# Mutations in a minibinder against a ParA family protein

The target is a ParA family protein from Streptomycetaceae.

Target sequence: MIIAHISPRTGGKTTSAGWQAHALHERGYPVIAYEADYSRQLTEWDTQAGGFPFPLQQQASPLFYKNVPPTMNPGQIGVVDCGHAEDHRTIVQSVLRVADLAILNTAPTTADIDRIERLPVRDLIDGIAVLRRDGAPPPTWVLLNRTVASAKATKQYREYLEDDLGWNVFTTTIPHRQMYAQSMLEPVTAKGSAYDALVTEMIERGLLPKTEDSR

Starting binder: GLRERLEIWQRRFARYGRDTAALIAELAQMRDDRSRARLRDIIRFFQRKEREAGAEIERLLDAL

Computed backbone of the complex, before any changes:
């Protein structure tokens, strides 16, 4: 299974990819992380944190769709940190060509929502369908990150994205907290975090395979 | 049709107006300057969406 973390231009996709990979690993999923961003932020995090408890591979290439799937183990979950959709379309398209799930990372701010509206992010996702084996776009879910304390504001943005723009939006949100904003370069324990709650929601929605009983 | 699209935009217009009013009320109770600035940005967003929905309603009514 391949999960693609994407964002239009800003959106915390590297933080989300790193935390989700840890949350999935702690839940017993066989995880591999893929660096698909030329900035190498996920790779730098792995190095500075003393090594992630799962493998990481550097795969920032337009040939991701061809080179990566044959190397994956059966039942393995690939968590991909994609480049920004605005800046690295060919790499993002290559990942989306083979992704089983796309997670669109965005903050509930005017700047980020306007980028989603102005940029044809949906056209990018829908446009890759012709190159996919099933002829359909990858299932895509919006993750609201860096949320403010106002639950009303977060709910209103979610309703706007769902009802007016037609996105699937996770109920789980990632709050704007130091533990997430400053976690890069440090080891992560995801149990009890918002990303652990996201894995629970993904299981409940049928977006993840059932956990393999290794114990 | 035109009438179905009009009903959609009328519901959106009403929702954006309620969203704006609810956030203005919340802003009046906030003290933290950073939180207030972020909430004002969101209020401006929904005020703009309300104006855009109003303009779309007028365009659809003219087409009927």
């Amino acid at each position: 299974m391949i999960i693609a973390h994407i964002s239009p231009r800003t959106g915390g996709k590297t933080t989300s990819a790193g935390w989700q990979a840890h949350a999935l690993h702690e839940r017993g999923y066989p995880v591999i992380a893929y660096e698909a961003d030329y900035s190498r932020q996920l790779t730098e995090w792995d190095t500075q944190a003393g090594g992630f408890p799962f493998p990481l591979q550097q795969q920032a290439s337009p040939l991701f769709y061809k080179n990566v799937p044959p190397t994956m183990n059966p039942g393995q979950i690939g968590v991909v940190d994609c480049g920004h959709a605005e800046d690295h379309r060919t790499i993002v398209q290559s990942v989306l060509r083979v992704a089983d799930l796309a997670i669109l990372n965005t903050a509930p701010t005017t700047a980020d929502i306007d980028r989603i509206e102005r940029l044809p992010v949906r056209d990018l996702i829908d446009g890759i369908a012709v190159l996919r084996r099933d002829g359909a776009p990858p299932p895509t879910w919006v993750l609201l990150n860096r949320t403010v304390a106002s639950a009303k504001a977060t709910k209103q943005y979610r309703e706007y994205l769902e009802d007016d723009l037609g996105w699937n939006v996770f109920t789980t949100t990632i709050p704007h907290r130091q533990m997430y904003a400053q976690s890069m370069l440090e080891p992560v324990t995801a149990k009890g975090s918002a990303y652990d709650a996201l894995v629970t929601e993904m299981i409940e929605r049928g977006l993840l395979p059932k956990t393999e009983d290794s114990r | 049709g035109l009438r179905e699209r009009l009903e959609i935009w009328q519901r959106r217009f009403a929702r954006y107006g309620r969203d704006t009013a609810a956030l203005i009320a919340e802003l009046a109770q906030m003290r933290d300057d950073r939180s207030r600035a972020r909430l004002r940005d969101i209020i401006r967003f929904f005020q703009r969406k309300e104006r855009e929905a109003g303009a779309e309603i007028e365009r659809l009514l003219d087409a009927l």

All structures and binding effects described here come from computation rather than measurement.

## The charged edges

What happens with R48H, when binder Arg48 in helix 2 forms a salt bridge with target Asp114?

Result: The mutant ranks about level with the parent, which is kept. His48 makes no lasting target contact, while binder Asp19 gains a hydrogen bond to target Gln156. The salt bridge may contribute little, or the new bond may offset its loss.

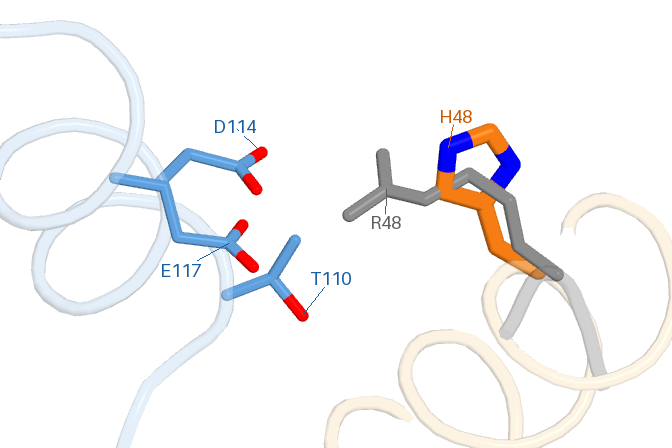
R48H with target Thr110, Asp114 and Glu117, showing the old side chain in gray, the new one in orange and target residues in blue. Dashes in these pictures mark polar contacts in a single prediction; only those that persist from model to model count as bonds in the text.

Binder Arg12 in helix 1 lies against target Asp164, forming a salt bridge and a hydrogen bond to its backbone. How does R12E fare?

Result: It is strongly disfavored by the calculation, which finds no reliable placement for the binder. Reversing the charge probably turns attraction to Asp164 into repulsion.

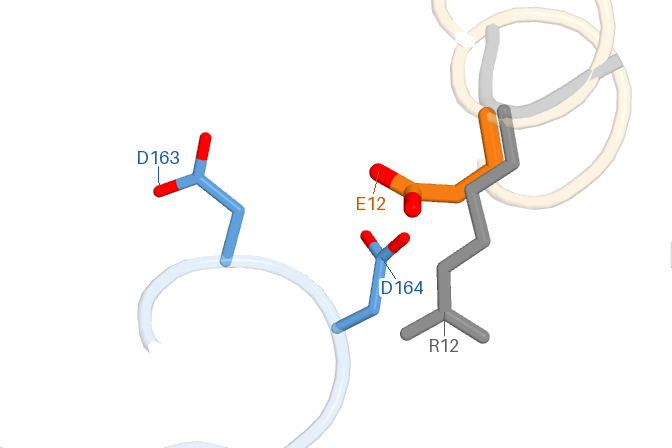
R12E, overlaid on the parent's pose, with target Asp163 and Asp164.

## Around target Gln156

Binder Asp19 in helix 1 touches target Gln156 and sits near the similarly charged Glu159. What does D19P do?

Result: This mutant ranks lower, and its position on the target is uncertain. Proline removes the negative charge, but it lacks a backbone amide hydrogen and likely distorts the helix.

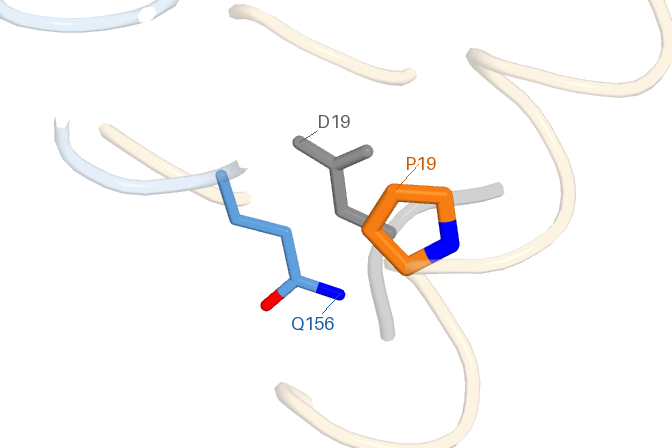
D19P with target Gln156.

In helix 2, binder Ile42 rests against target Ala153 and Tyr157. How does I42Q compare?

Result: The calculation favors I42Q, and this mutant becomes the parent. Gln42 keeps both contacts and adds hydrogen bonds to target Gln156 and the backbone of Ala153. Elsewhere, binder Phe45 gains contact with target Asp114, and binder Leu23 loses contact with Ala153. The benefit probably comes from an amide that reaches polar partners while the rest of the side chain still packs.

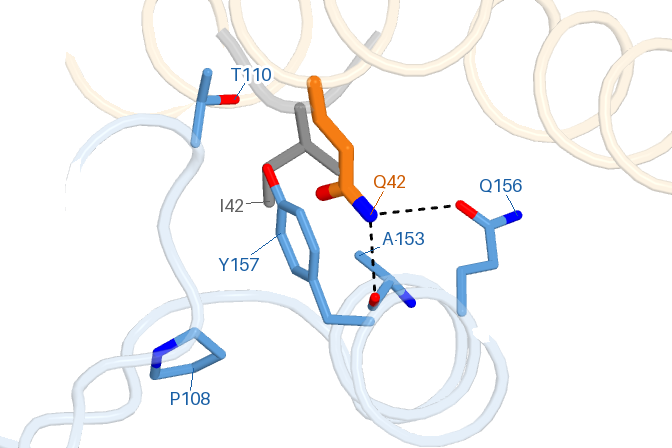
I42Q with target Ala153, Gln156 and Tyr157.

In this parent, binder Asp19 touches target Gln156, hydrogen-bonds to it through its own backbone, and remains near target Glu159. What is the effect of D19N?

Result: The mutant ranks higher, so D19N is carried forward with I42Q. Asn19 preserves both interactions with Gln156. It likely relieves repulsion from Glu159 while retaining aspartate's shape and, unlike proline, an ordinary backbone.

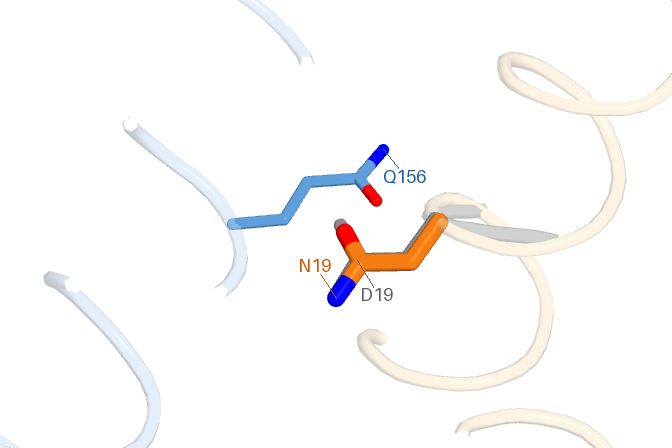
D19N with target Gln156.

## Helix 1 and target Asp164

What follows from R15Y, which replaces a binder arginine that forms a salt bridge with target Asp164?

Result: The design ranks far below the parent and has no dependable bound arrangement. Tyrosine is neutral, so loss of the charge pair is a plausible cause.

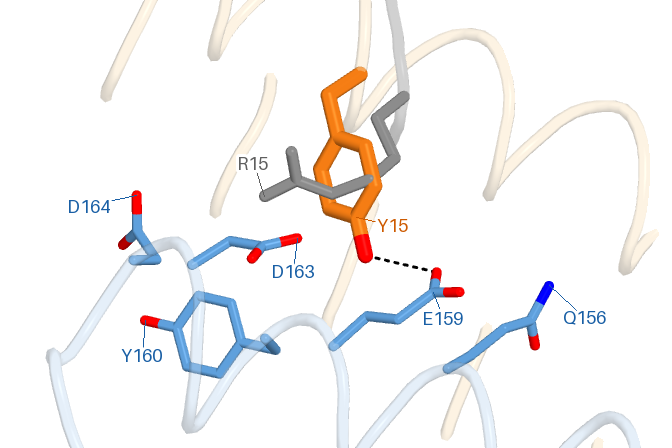
R15Y with target Gln156, Glu159, Tyr160, Asp163 and Asp164.

How does R15L fare, putting an aliphatic side chain in place of the same bridge to Asp164?

Result: Leucine is also heavily disfavored, and again the binder cannot be placed with confidence. Similar outcomes for two different shapes suggest that the missing arginine matters more than tyrosine's bulk.

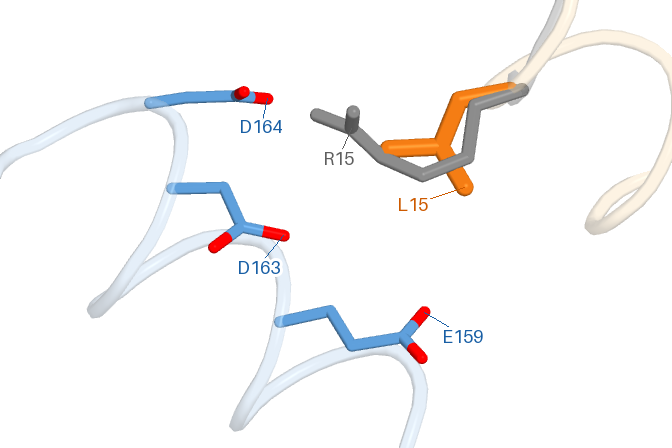
R15L, overlaid on the parent's pose, with target Glu159, Asp163 and Asp164.

## The contact face of helix 2

Binder Gln42 contacts target Ala153 and Tyr157, with hydrogen bonds to Gln156 and the Ala153 backbone. What does Q42E change?

Result: The mutant ranks much lower. Glu42 retains only the Tyr157 contact. Although shaped like glutamine, charged glutamate cannot donate a hydrogen bond to a backbone carbonyl, and it is probably costlier to bury than either glutamine or isoleucine.

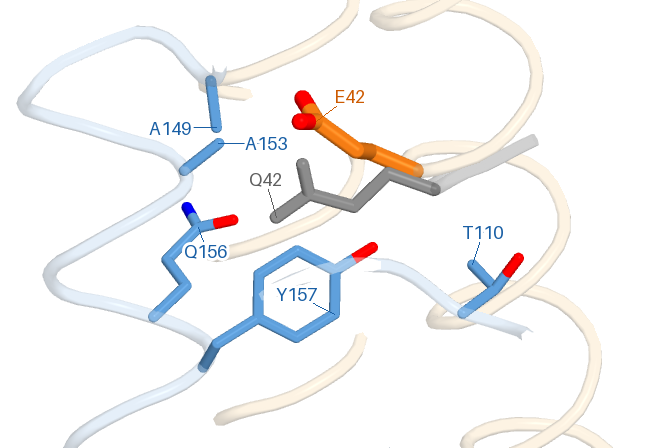
Q42E with target Ala153, Gln156 and Tyr157.

Binder Asp41 uses its backbone to hydrogen-bond to target Thr110. Does D41A make a difference?

Result: The ranking is essentially unchanged, and the parent stays. Ala41 makes the same backbone bond, which suggests that the aspartate side chain is dispensable here.

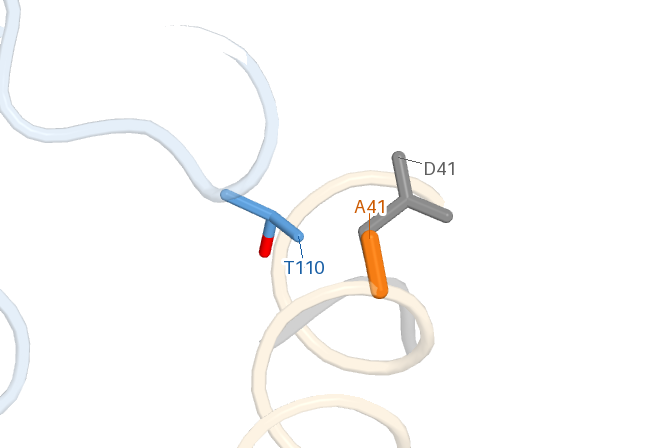
D41A with target Thr110.

Binder Lys49 forms a salt bridge with target Glu117, and both lies against and hydrogen-bonds to target Tyr160. Where does K49F rank?

Result: It falls far below the parent. Phe49 still touches Tyr160, but both polar interactions disappear, as does the contact between binder Phe45 and target Asp114. Aromatic packing apparently cannot replace lysine's charged tip.

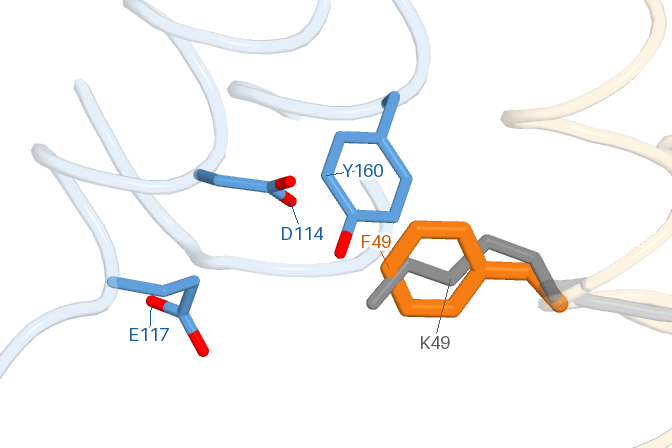
K49F with target Asp114, Glu117 and Tyr160.

Binder Phe45 sits among target Thr110, Ile113, Asp114, Tyr157 and Tyr160. What comes of adding a hydroxyl through F45Y?

Result: The calculation strongly disfavors it and yields no trustworthy pose. The hydroxyl may be hard to accommodate in this closely packed, partly hydrophobic site.

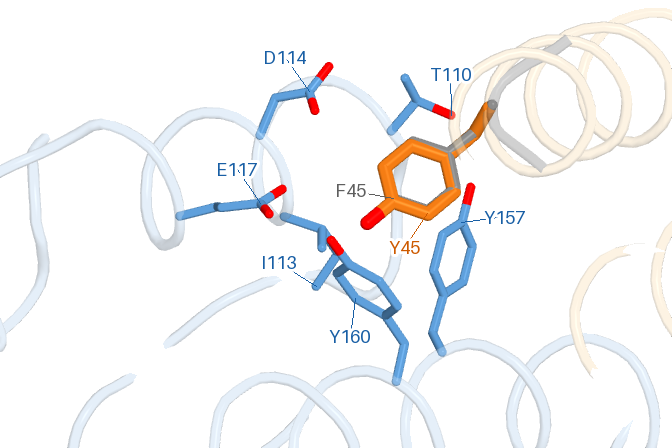
F45Y, overlaid on the parent's pose, with target Thr110, Ile113, Asp114, Glu117, Tyr157 and Tyr160.

## Helix 2 beyond the contact face

Near the binder's C-terminus, Leu61 has no persistent contact with the target. What does L61R do?

Result: L61R ranks higher and joins I42Q and D19N in the parent. Arg61 has no stable target partner either, so contacts do not explain the gain.

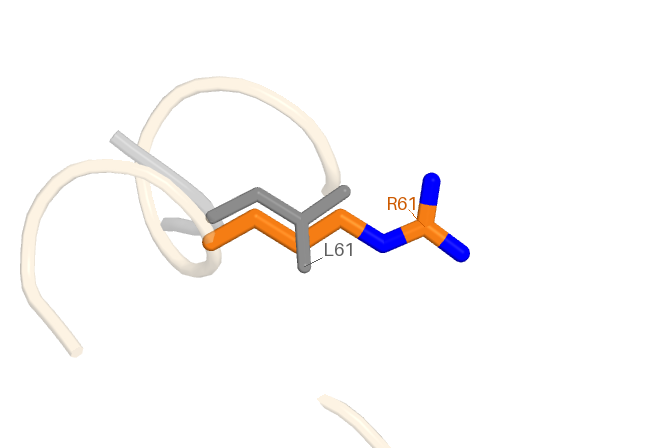
L61R, with no target residue close enough to draw.

Binder Glu50 also lacks a regular target partner. How does E50R compare?

Result: The calculation has no clear preference, and Glu50 is retained. Arg50 forms no lasting contact. Added positive charge evidently does not help at every position.

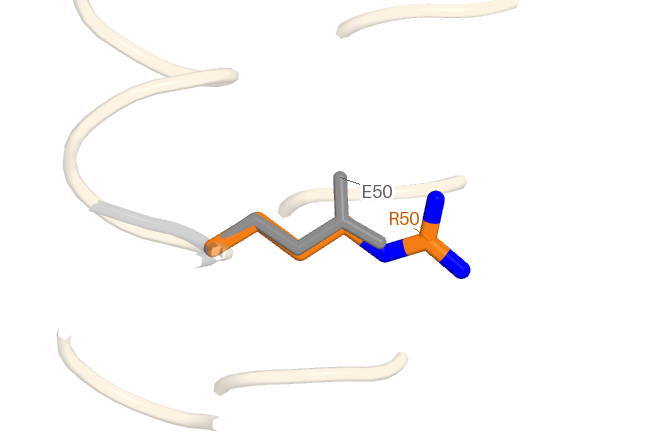
E50R, with no target residue near enough to show.

## Target Asp164 and the tyrosine patch

With L61R in the parent, what happens when R15H replaces the binder arginine paired with target Asp164?

Result: This mutation is disfavored. His15 hydrogen-bonds to target Glu159, but the salt bridge is gone. Shorter and mostly neutral, histidine seems only a partial substitute, consistent with the larger penalties for tyrosine and leucine.

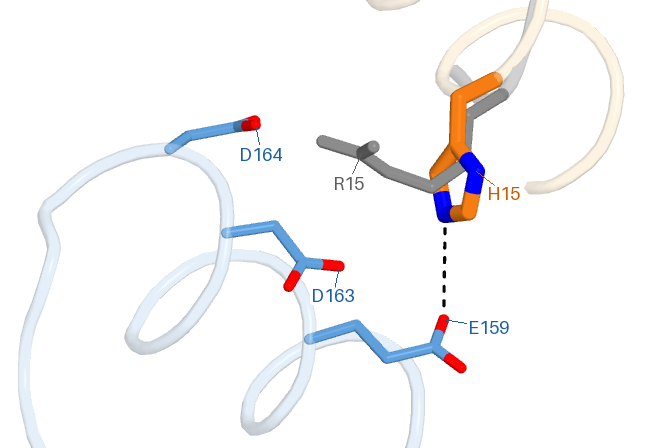
R15H with target Glu159, Asp163 and Asp164.

How does F45Y fare in this parent, where binder Phe45 still contacts target Thr110, Ile113, Asp114, Tyr157 and Tyr160?

Result: Once more it ranks far lower. This time the model shows Tyr45 hydrogen-bonding to target Glu117 and losing Ile113 while keeping the other contacts. Accommodating the hydroxyl probably costs more in hydrophobic packing and desolvation than the new bond returns.

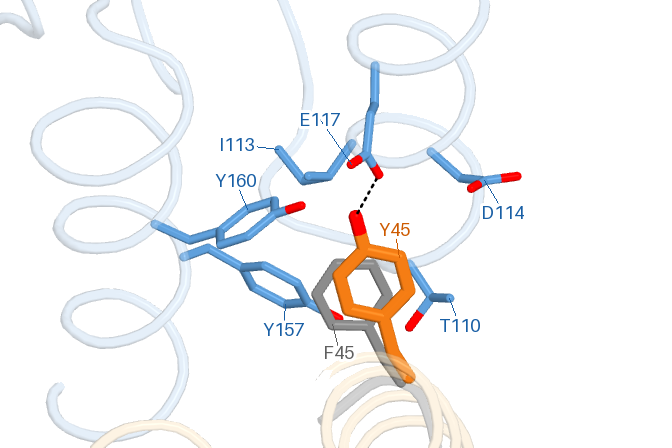
F45Y with target Thr110, Ile113, Asp114, Glu117, Tyr157 and Tyr160.

## The whole interface

The best design carries D19N/I42Q/L61R. It ranks far higher than the start, and its interface is predicted with confidence.

Its sequence: GLRERLEIWQRRFARYGRNTAALIAELAQMRDDRSRARLRDQIRFFQRKEREAGAEIERLRDAL

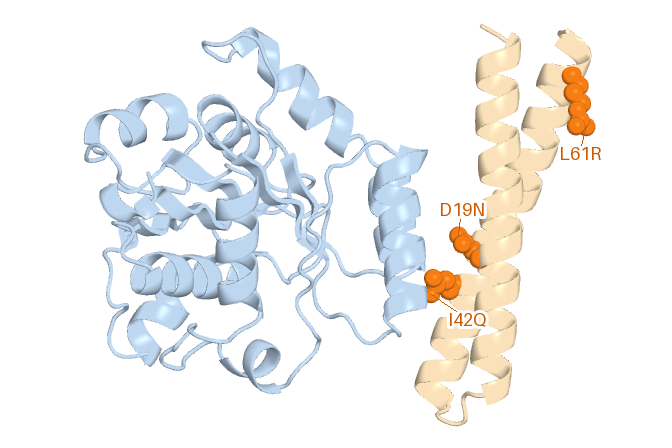
The final complex, with the target in pale blue, the binder in pale orange and side chains that differ from the start as orange spheres.

On binder helix 1, the predictions favor arginines at positions 12 and 15, both paired with target Asp164, and a neutral asparagine at 19, beside target Gln156 and Glu159. On helix 2, they favor glutamine at 42 for packing and hydrogen bonding, phenylalanine at 45 against target Ile113, Tyr157 and Tyr160, and lysine at 49 to reach target Glu117 and Tyr160. Binder Tyr16 and Phe46 also contact Tyr160, though no mutant tests them.

Binder positions 41, 48 and 50 tolerate the substitutions tried, and arginine is favored over leucine at 61 for reasons the contacts leave open. For predicted binding, the changes to avoid are removing the positive charge at 12, 15 or 49, placing an acid at 42, adding a hydroxyl to the ring at 45, and putting proline into the helix at 19.